Redesigning a minibinder against a Sphaerobacter response regulator receiver protein

The binder covered a patch of the Sphaerobacter response regulator receiver protein made up of two helical stretches and a loop. Isoleucine, valine, leucine and phenylalanine gave this surface a hydrophobic character, and several acidic residues lay alongside them.

Target sequence: MAPAAASILVVDDDPAIVDIITQVLAAEGYVTRACRNGLEALDVLNEWRPDLILLDLWMPKMDGWEFRRRQLTLDVARDVPVVLLSAGGRLEEHAQTLDAAAAIPKPFDLTDLLSVVDAVLTHPNPR

Starting design, a minibinder of 75 residues: ERRRRRERRFRRRRFRKRRARRILARLLRIFADRRDAGRGNGDQIRTVAYYLLRTARRLFRVAADDDDDDFDDAR

Co-folded model of the target and the binder:
């Protein structure tokens, strides 16, 4: 039994951030897909279950709060851990409200991002 | 027992240094590709440059820590 590479869905409307994160995650051995808003992310979750979701809060069409609310109604994808990656204040309060596994403020260090991702994937449901 | 703590710090610093170098190399490629293609807008190029500088600063800080360890070993 060979372990499969962990998979990550990146949800962020900034194309440079998406490009940076997906290329860095791929170089570390993760399988990635990217979405530009919450509506696209929900469509992806209908056919693909990632091991972790990196979720921006401020996005057009469907923001991260509404995406998370709808994700929690899904049978399969509701338990996928979410790591918030967002600008603005009160990020820890938002993480508690959204029951996120972790939260990373923008701007961030990429090495810190990788450490958080690795930690959440190792302990996917911390209490 | 201080020796074992020092050895763990050395291995952790090497790991962080290697990871930061991989990230920096990737960011340099992203930056070059956006500049060569002429397709990135100024905001996107500025974002990549920002993360380049941030990663380079992290690498420089880790290198300074290695210099401290080399001082102890040089004797």
């Amino acid at each position: 039994m060979a372990p499969a590479a962990a998979s990550i869905l990146v949800v962020d409307d900034d194309p440079a951030i998406v490009d940076i994160i997906t290329q860095v995650l791929a170089a570390e051995g993760y399988v990635t897909r990217a979405c530009r808003n919450g509506l696209e992310a929900l469509d992806v979750l209908n056919e693909w279950r990632p091991d972790l979701i990196l979720l921006d809060l401020w996005m057009p069409k469907m923001d991260g709060w509404e995406f998370r609310r709808r994700q929690l109604t899904l049978d399969v994808a509701r338990d996928v851990p979410v790591v918030l990656l967002s600008a603005g204040g009160r990020l820890e309060e938002h993480a508690q409200t959204l029951d996120a596994a972790a939260a990373i403020p923008k701007p961030f260090d990429l090495t810190d991002l990788l450490s958080v991702v690795d930690a959440v994937l190792t302990h996917p449901n911390p209490r | 027992e201080r020796r074992r703590r020092r050895e763990r710090r050395f291995r952790r610093r090497r790991f962080r240094k290697r990871r930061a170098r991989r990230i920096l190399a990737r960011l340099l490629r992203i930056f070059a590709d956006r500049r060569d293609a002429g397709r990135g807008n100024g905001d996107q190029i500025r974002t990549v440059a920002y993360y380049l500088l941030r990663t380079a600063r992290r690498l420089f800080r880790v290198a300074a820590d290695d210099d401290d360890d080399d001082f102890d070993d040089a004797r």

On the target, the patch ran along one helix from Pro15 to Glu28, across the loop of Pro107, Phe108 and Asp109, and along another helix from Leu110 to Asp118. The binder met it with its first and second helices. All structures and binding changes described here were computed, and none was measured in the lab. Each trial was built on the best design so far and compared with it.

Trial 1 made the replacement R58V in the binder's second helix. Arg58 had rested against target Asp109, formed salt bridges with Asp109 and Asp112, and hydrogen bonded to Thr111. The replacement was predicted to improve binding and was carried forward. Val58 kept only the packing against Asp109. The contacts did not explain the gain, though a short, rigid side chain may cost less to immobilize and desolvate than arginine.

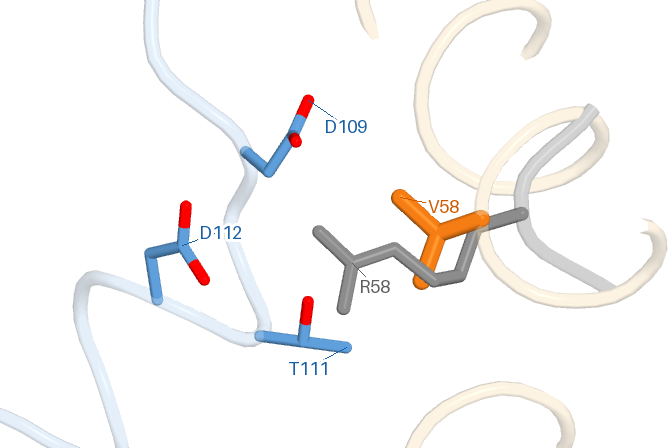
R58V is shown with the old side chain in gray, the new one in orange, and target Asp109, Thr111 and Asp112 in blue. Only one of the repeated predictions is pictured each time, with dashes for its possible hydrogen bonds; the text follows the consensus of the predictions, so the two can differ.

Trial 2 combined R22K+L27E in the first helix. Binder Arg22 had paired with target Glu28, and binder Leu27 had touched target Ile20 and Leu110. Together the replacements were predicted to impair binding severely, and they were dropped. No reliable bound arrangement emerged. A carboxylate between hydrophobic side chains was the likelier cause, although the two changes were not separated.

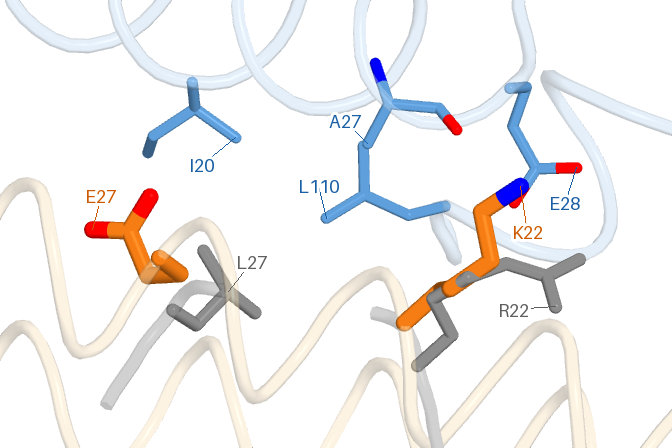
R22K+L27E is overlaid on the earlier design's pose, with target Ile20, Ala27, Glu28 and Leu110.

Trial 3 tested I23W, at a first-helix isoleucine nestled among target Val24, Leu110, Thr111 and Leu114. A large impairment of binding was predicted, so binder Ile23 stayed. The variant could not be placed on the target with confidence. Tryptophan is also hydrophobic, but its double ring was probably too bulky for this space.

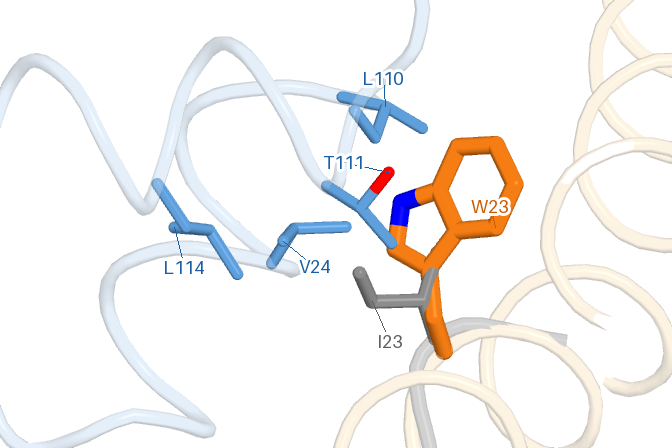
I23W is superimposed on the earlier design's pose, among target Val24, Leu110, Thr111 and Leu114.

Trial 4 introduced Y51I in the second helix, where binder Tyr51 had spanned target Ile17, Ile20, Phe108 and Leu110. This was predicted to impair binding greatly and was discarded. The binder's position became uncertain, suggesting that a shorter, branched hydrophobe could not reach across the surface the ring had covered.

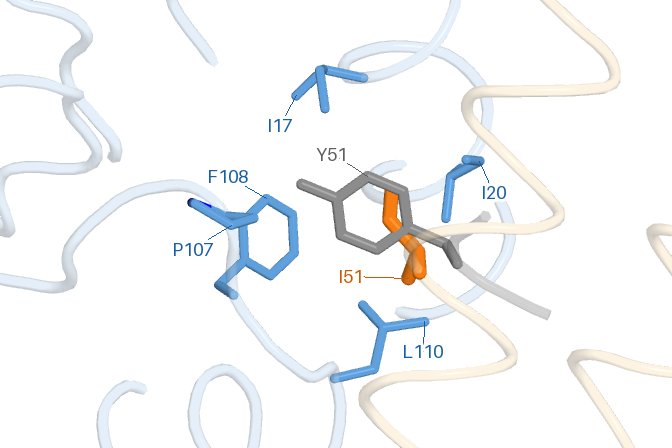
Y51I is shown with target Ile17, Ile20, Pro107, Phe108 and Leu110.

Trial 5, Y51N, put asparagine in place of the same tyrosine, facing the same hydrophobic cluster. Predicted binding was again heavily impaired, and the tyrosine was retained. There was no dependable model of the complex. A small polar amide presumably left space unfilled and found few hydrogen bond partners there.

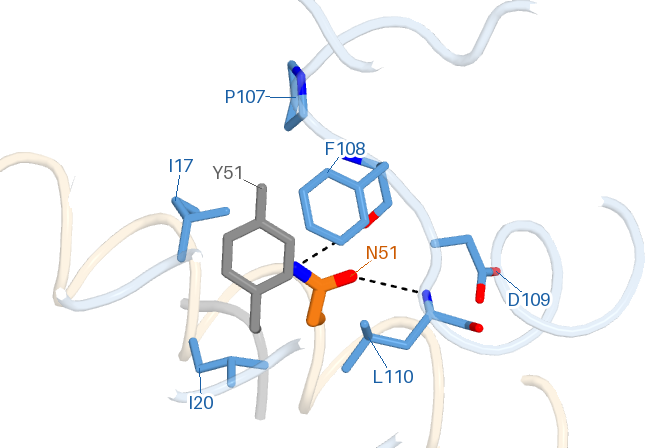
Y51N appears beside target Ile17, Ile20, Phe108 and Leu110.

Trial 6 joined R3P+R34Y in the first helix. Binder Arg3 had made no lasting contact with the target, while Arg34 had packed and formed a salt bridge with target Asp19. The pair was predicted to improve binding, and both were kept. Pro3 likewise had no steady partner, and Tyr34 lay against Asp19 with a hydrogen bond to it. Its location made the tyrosine the more obvious contributor, but neither replacement was made alone.

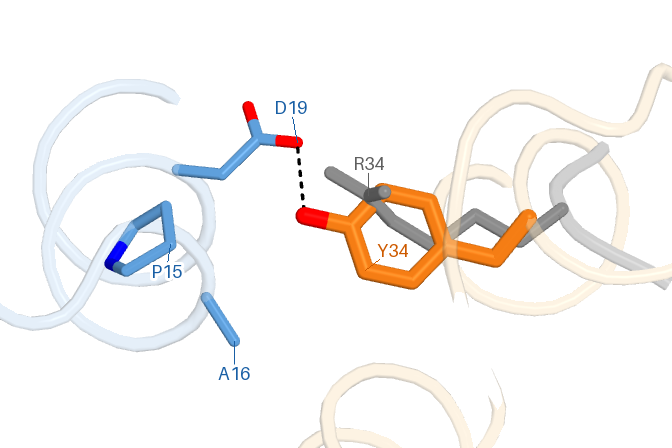
R34Y is shown with target Pro15, Ala16 and Asp19.

Trial 7 made Q44D in the second helix, where binder Gln44 had touched target Ala16. Predicted binding was essentially unchanged, and the replacement was not adopted. Asp44 still touched Ala16 but sat near the like charge of target Asp14. Binder Ile30 and Tyr34 also lost their packing against target Ile20 and Asp19, respectively. The interface apparently absorbed these shifts.

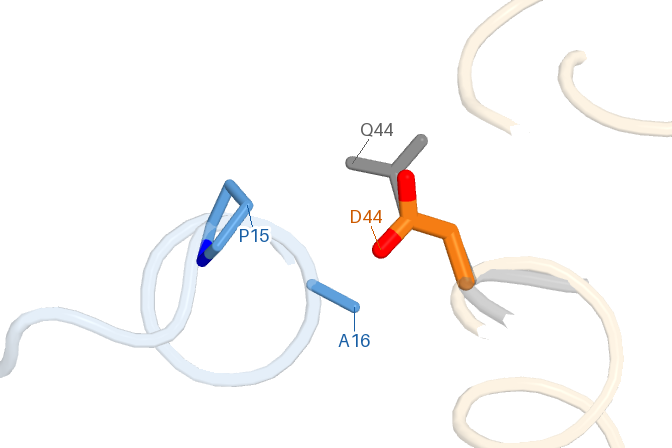
Q44D is drawn next to target Pro15 and Ala16.

Trial 8 tested R16M, at a first-helix arginine with no consistent target contact. An improvement in binding was predicted, and this became the best design so far. Binder Met16 now reached target Thr111. Its flexible, nonpolar side chain probably extended the interface by covering part of the threonine.

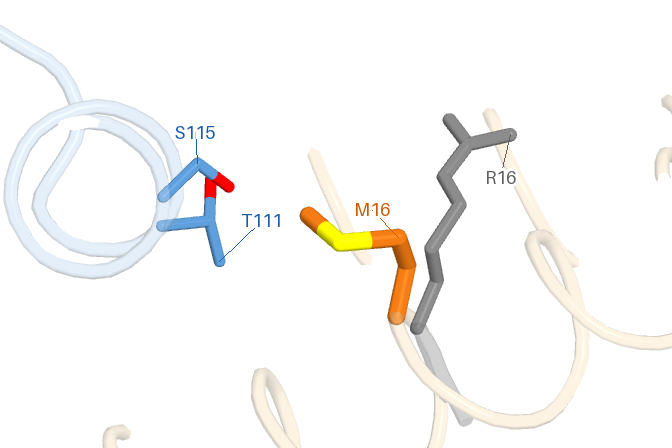
R16M is shown with target Thr111 and Ser115.

Trial 9 introduced R26V in the first helix, where binder Arg26 had leaned on target Gln23. It was predicted to improve binding and was carried forward. Val26 kept that contact and added target Val24. A compact hydrophobe seemed to suit this uncharged stretch, where arginine had formed no salt bridge.

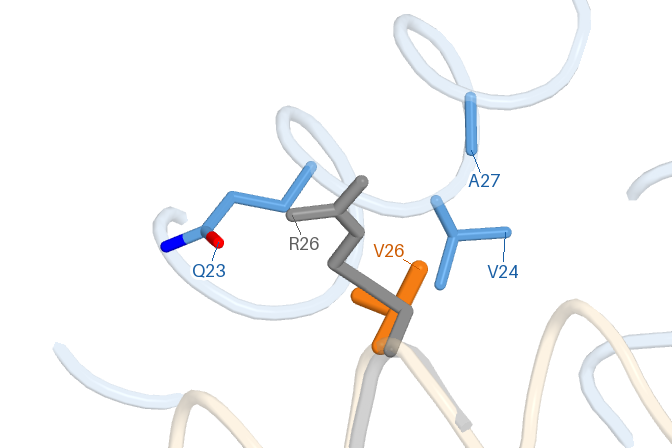
R26V appears with target Gln23, Val24 and Ala27.

Trial 10 made L27N, at the binder leucine lying against target Ile20 and Leu110. The replacement was predicted to impair binding sharply and was rejected. No trustworthy placement of the binder was found. Asparagine is neutral and close to leucine in size, so polarity even without charge appeared harmful here, consistent with the earlier glutamate variant.

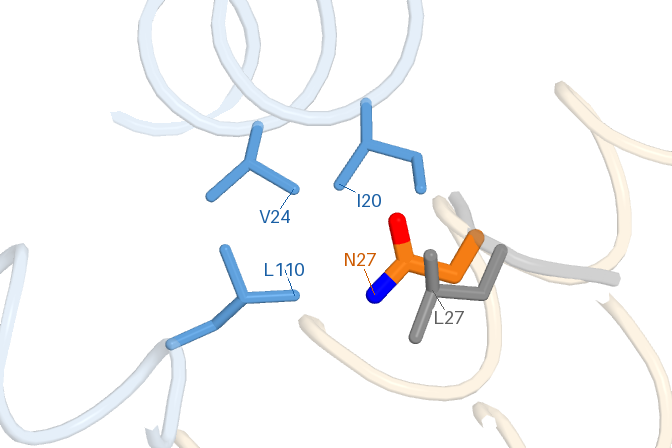
L27N is laid onto the earlier design's pose, with target Ile20, Val24 and Leu110.

Trial 11 paired I30H+Q44S. In the binder's first helix, Ile30 had touched target Ile20 and Gln23, and in its second, Gln44 had touched target Ala16. The prediction was a large impairment of binding, and neither was kept. His30 contacted target Asp19 instead, Ser44 only grazed Ala16, and binder Tyr34 lost its packing against Ala16. Reduced hydrophobic cover along this target helix may have been responsible, but each replacement's share was unresolved.

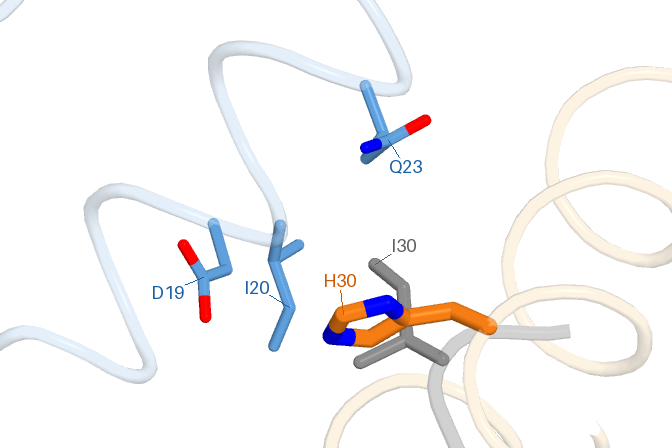
I30H is shown with target Asp19, Ile20 and Gln23.

Trial 12 tested V48M in the second helix, where binder Val48 had rested on target Ile20. It was predicted to impair binding, so valine remained. Met48 reached both Ala16 and Ile20 of the target, but binder Ile30 lost contact with Ile20, and Tyr34 with Ala16. The longer side chain seemed to gain ground by displacing its neighbors.

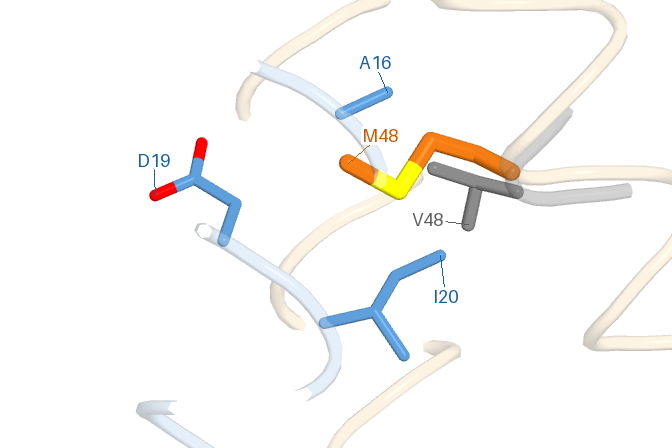
V48M is drawn beside target Ala16, Asp19 and Ile20.

Trial 13, I30L, exchanged the binder isoleucine over target Ile20 and Gln23 for its isomer. Binding was predicted to stay about the same, and isoleucine was retained. Leu30 held on to Ile20 and traded Gln23 for Asp19, which also gained a salt bridge from binder Arg39. Either aliphatic shape apparently covered Ile20 adequately.

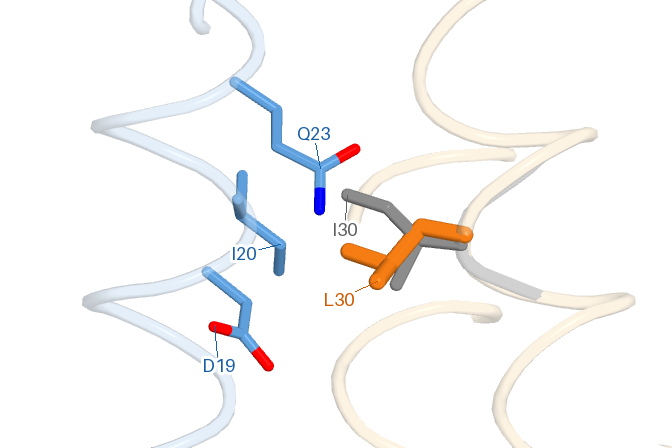
I30L appears with target Asp19, Ile20 and Gln23.

Trial 14 made L52I, at a second-helix leucine that had no steady contact with the target. It made little difference to predicted binding and was set aside. Ile52 found no stable partner either, and binder Tyr34 lost its contact with target Ala16. A conservative change outside the interface probably had little to act on.

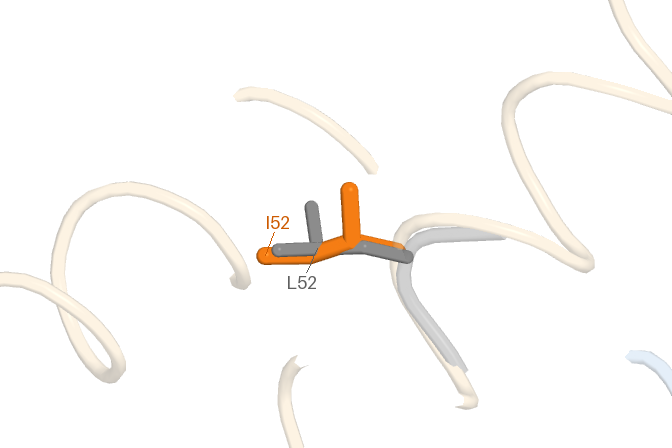
L52I is shown with no target residue near enough to draw.

Trial 15 introduced Y51S, replacing the binder ring that lay across target Ile17, Ile20, Phe108 and Leu110. Serine was predicted to impair binding severely and was not kept. Ser51 made only glancing contact with Ile20 and Leu110. As with isoleucine and asparagine, the likely cause was loss of the broad aromatic surface.

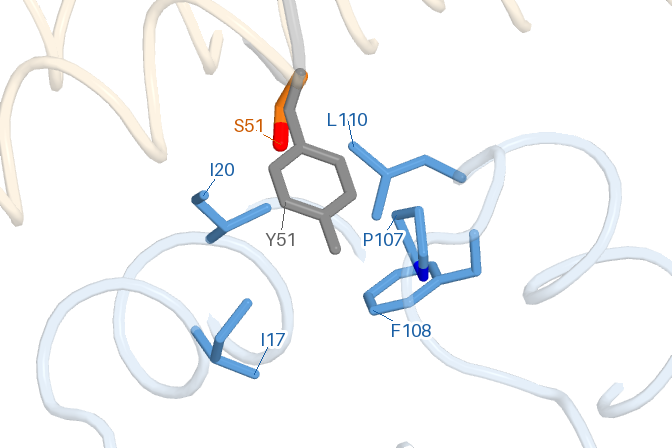
Y51S is shown among target Ile17, Ile20, Pro107, Phe108 and Leu110.

Trial 16 tested Y50H, at the neighboring binder tyrosine, which had lain against Pro107 in the target's loop. No appreciable change in binding was predicted, and Tyr50 stayed. His50 scarcely reached the proline, suggesting that close packing there contributed little.

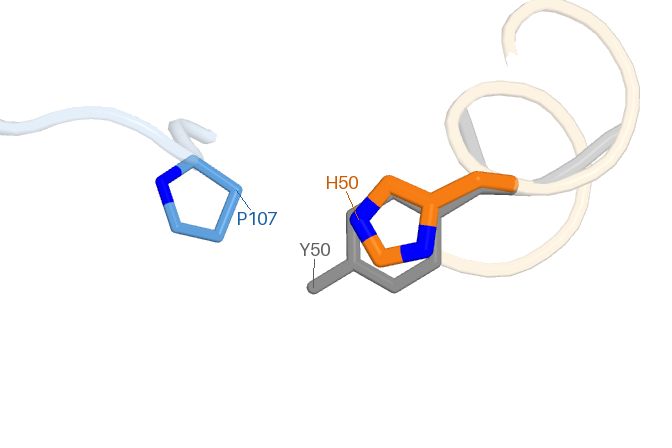
Y50H is drawn with target Pro107.

Trial 17 made Y34K. Binder Tyr34 had been touching target Ala16 and hydrogen bonding to Asp19. Predicted binding held roughly level, so tyrosine was kept. Lys34 packed against Asp19 and formed a salt bridge with it, while binder Gln44 picked up target Pro15. Either kind of polar partner seemed acceptable to Asp19, so the gain in trial 6 could not simply be credited to an aromatic ring.

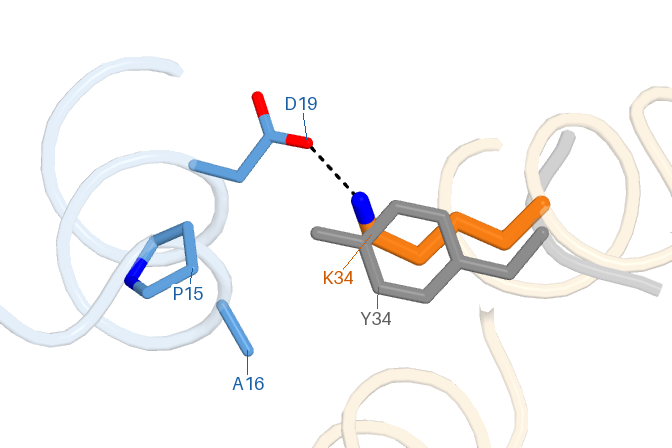
Y34K appears beside target Pro15, Ala16 and Asp19.

Trial 18 introduced R19Y in the first helix. Binder Arg19 had formed salt bridges with target Glu28 and Asp118 and touched Leu114. The replacement was predicted to impair binding and was dropped. Tyr19 lay against Glu28 and Leu114 without the salt bridges, and binder Arg22 lost contact with target Ala27. Packing probably could not make up for a positive charge between acidic residues.

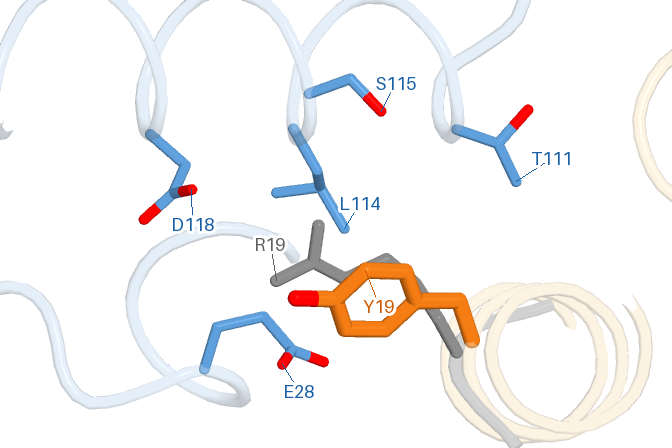
R19Y is shown with target Glu28, Thr111, Leu114, Ser115 and Asp118.

Trial 19 combined I30L+Q44D, where binder Ile30 had covered target Ile20 and Gln23, and binder Gln44 had met target Ala16. Binding was predicted to be much the same, and the pair was not adopted. Leu30 touched target Asp19 and Ile20, while Asp44 stayed on Ala16, close to the negative charge of target Asp14. Binder Thr47 gained target Ile17, and binder Tyr34 lost Ala16. Replacements tolerated separately thus appeared to offer nothing extra together.

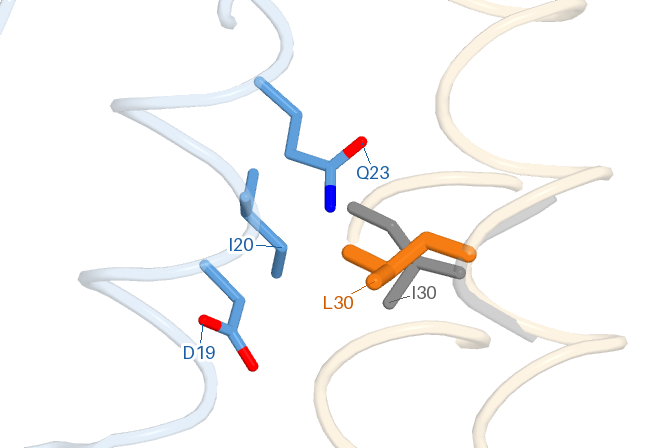
I30L is drawn with target Asp19, Ile20 and Gln23.

The best design overall came from trial 9 and carried R3P+R16M+R26V+R34Y+R58V. It was predicted to bind far better than the starting design, and its interface was modelled with confidence.

Final sequence: ERPRRRERRFRRRRFMKRRARRILAVLLRIFADYRDAGRGNGDQIRTVAYYLLRTARVLFRVAADDDDDDFDDAR

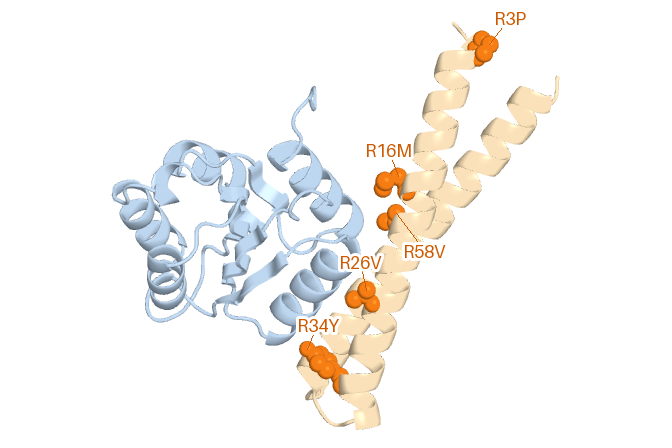
The whole final complex is shown with the target in pale blue, the binder in pale orange, and side chains that differ from the start as orange spheres.

Against this target, the predictions favored a closely fitted hydrophobic core around target Ile20 and Leu110. On the binder, that meant a large aromatic ring at Tyr51 and medium aliphatic side chains at Ile23 and Leu27, supported by a compact Val48 and either isoleucine or leucine at position 30. Around this core, they favored methionine at binder position 16 and valine at 26 and 58 over arginine. The value of charge depended on its location: binder Arg19, between target Glu28 and Asp118, was preferred to tyrosine, whereas the salt bridges from position 58 were dispensable. Binder position 34 accepted tyrosine or lysine as a partner for target Asp19, position 44 tolerated aspartate, and position 50 tolerated histidine. The changes to avoid in the binder, as predicted, were smaller nonaromatic residues at 51, polar ones at 27, extra bulk at 23 or 48, loss of the positive charge at 19, and histidine at 30 together with serine at 44.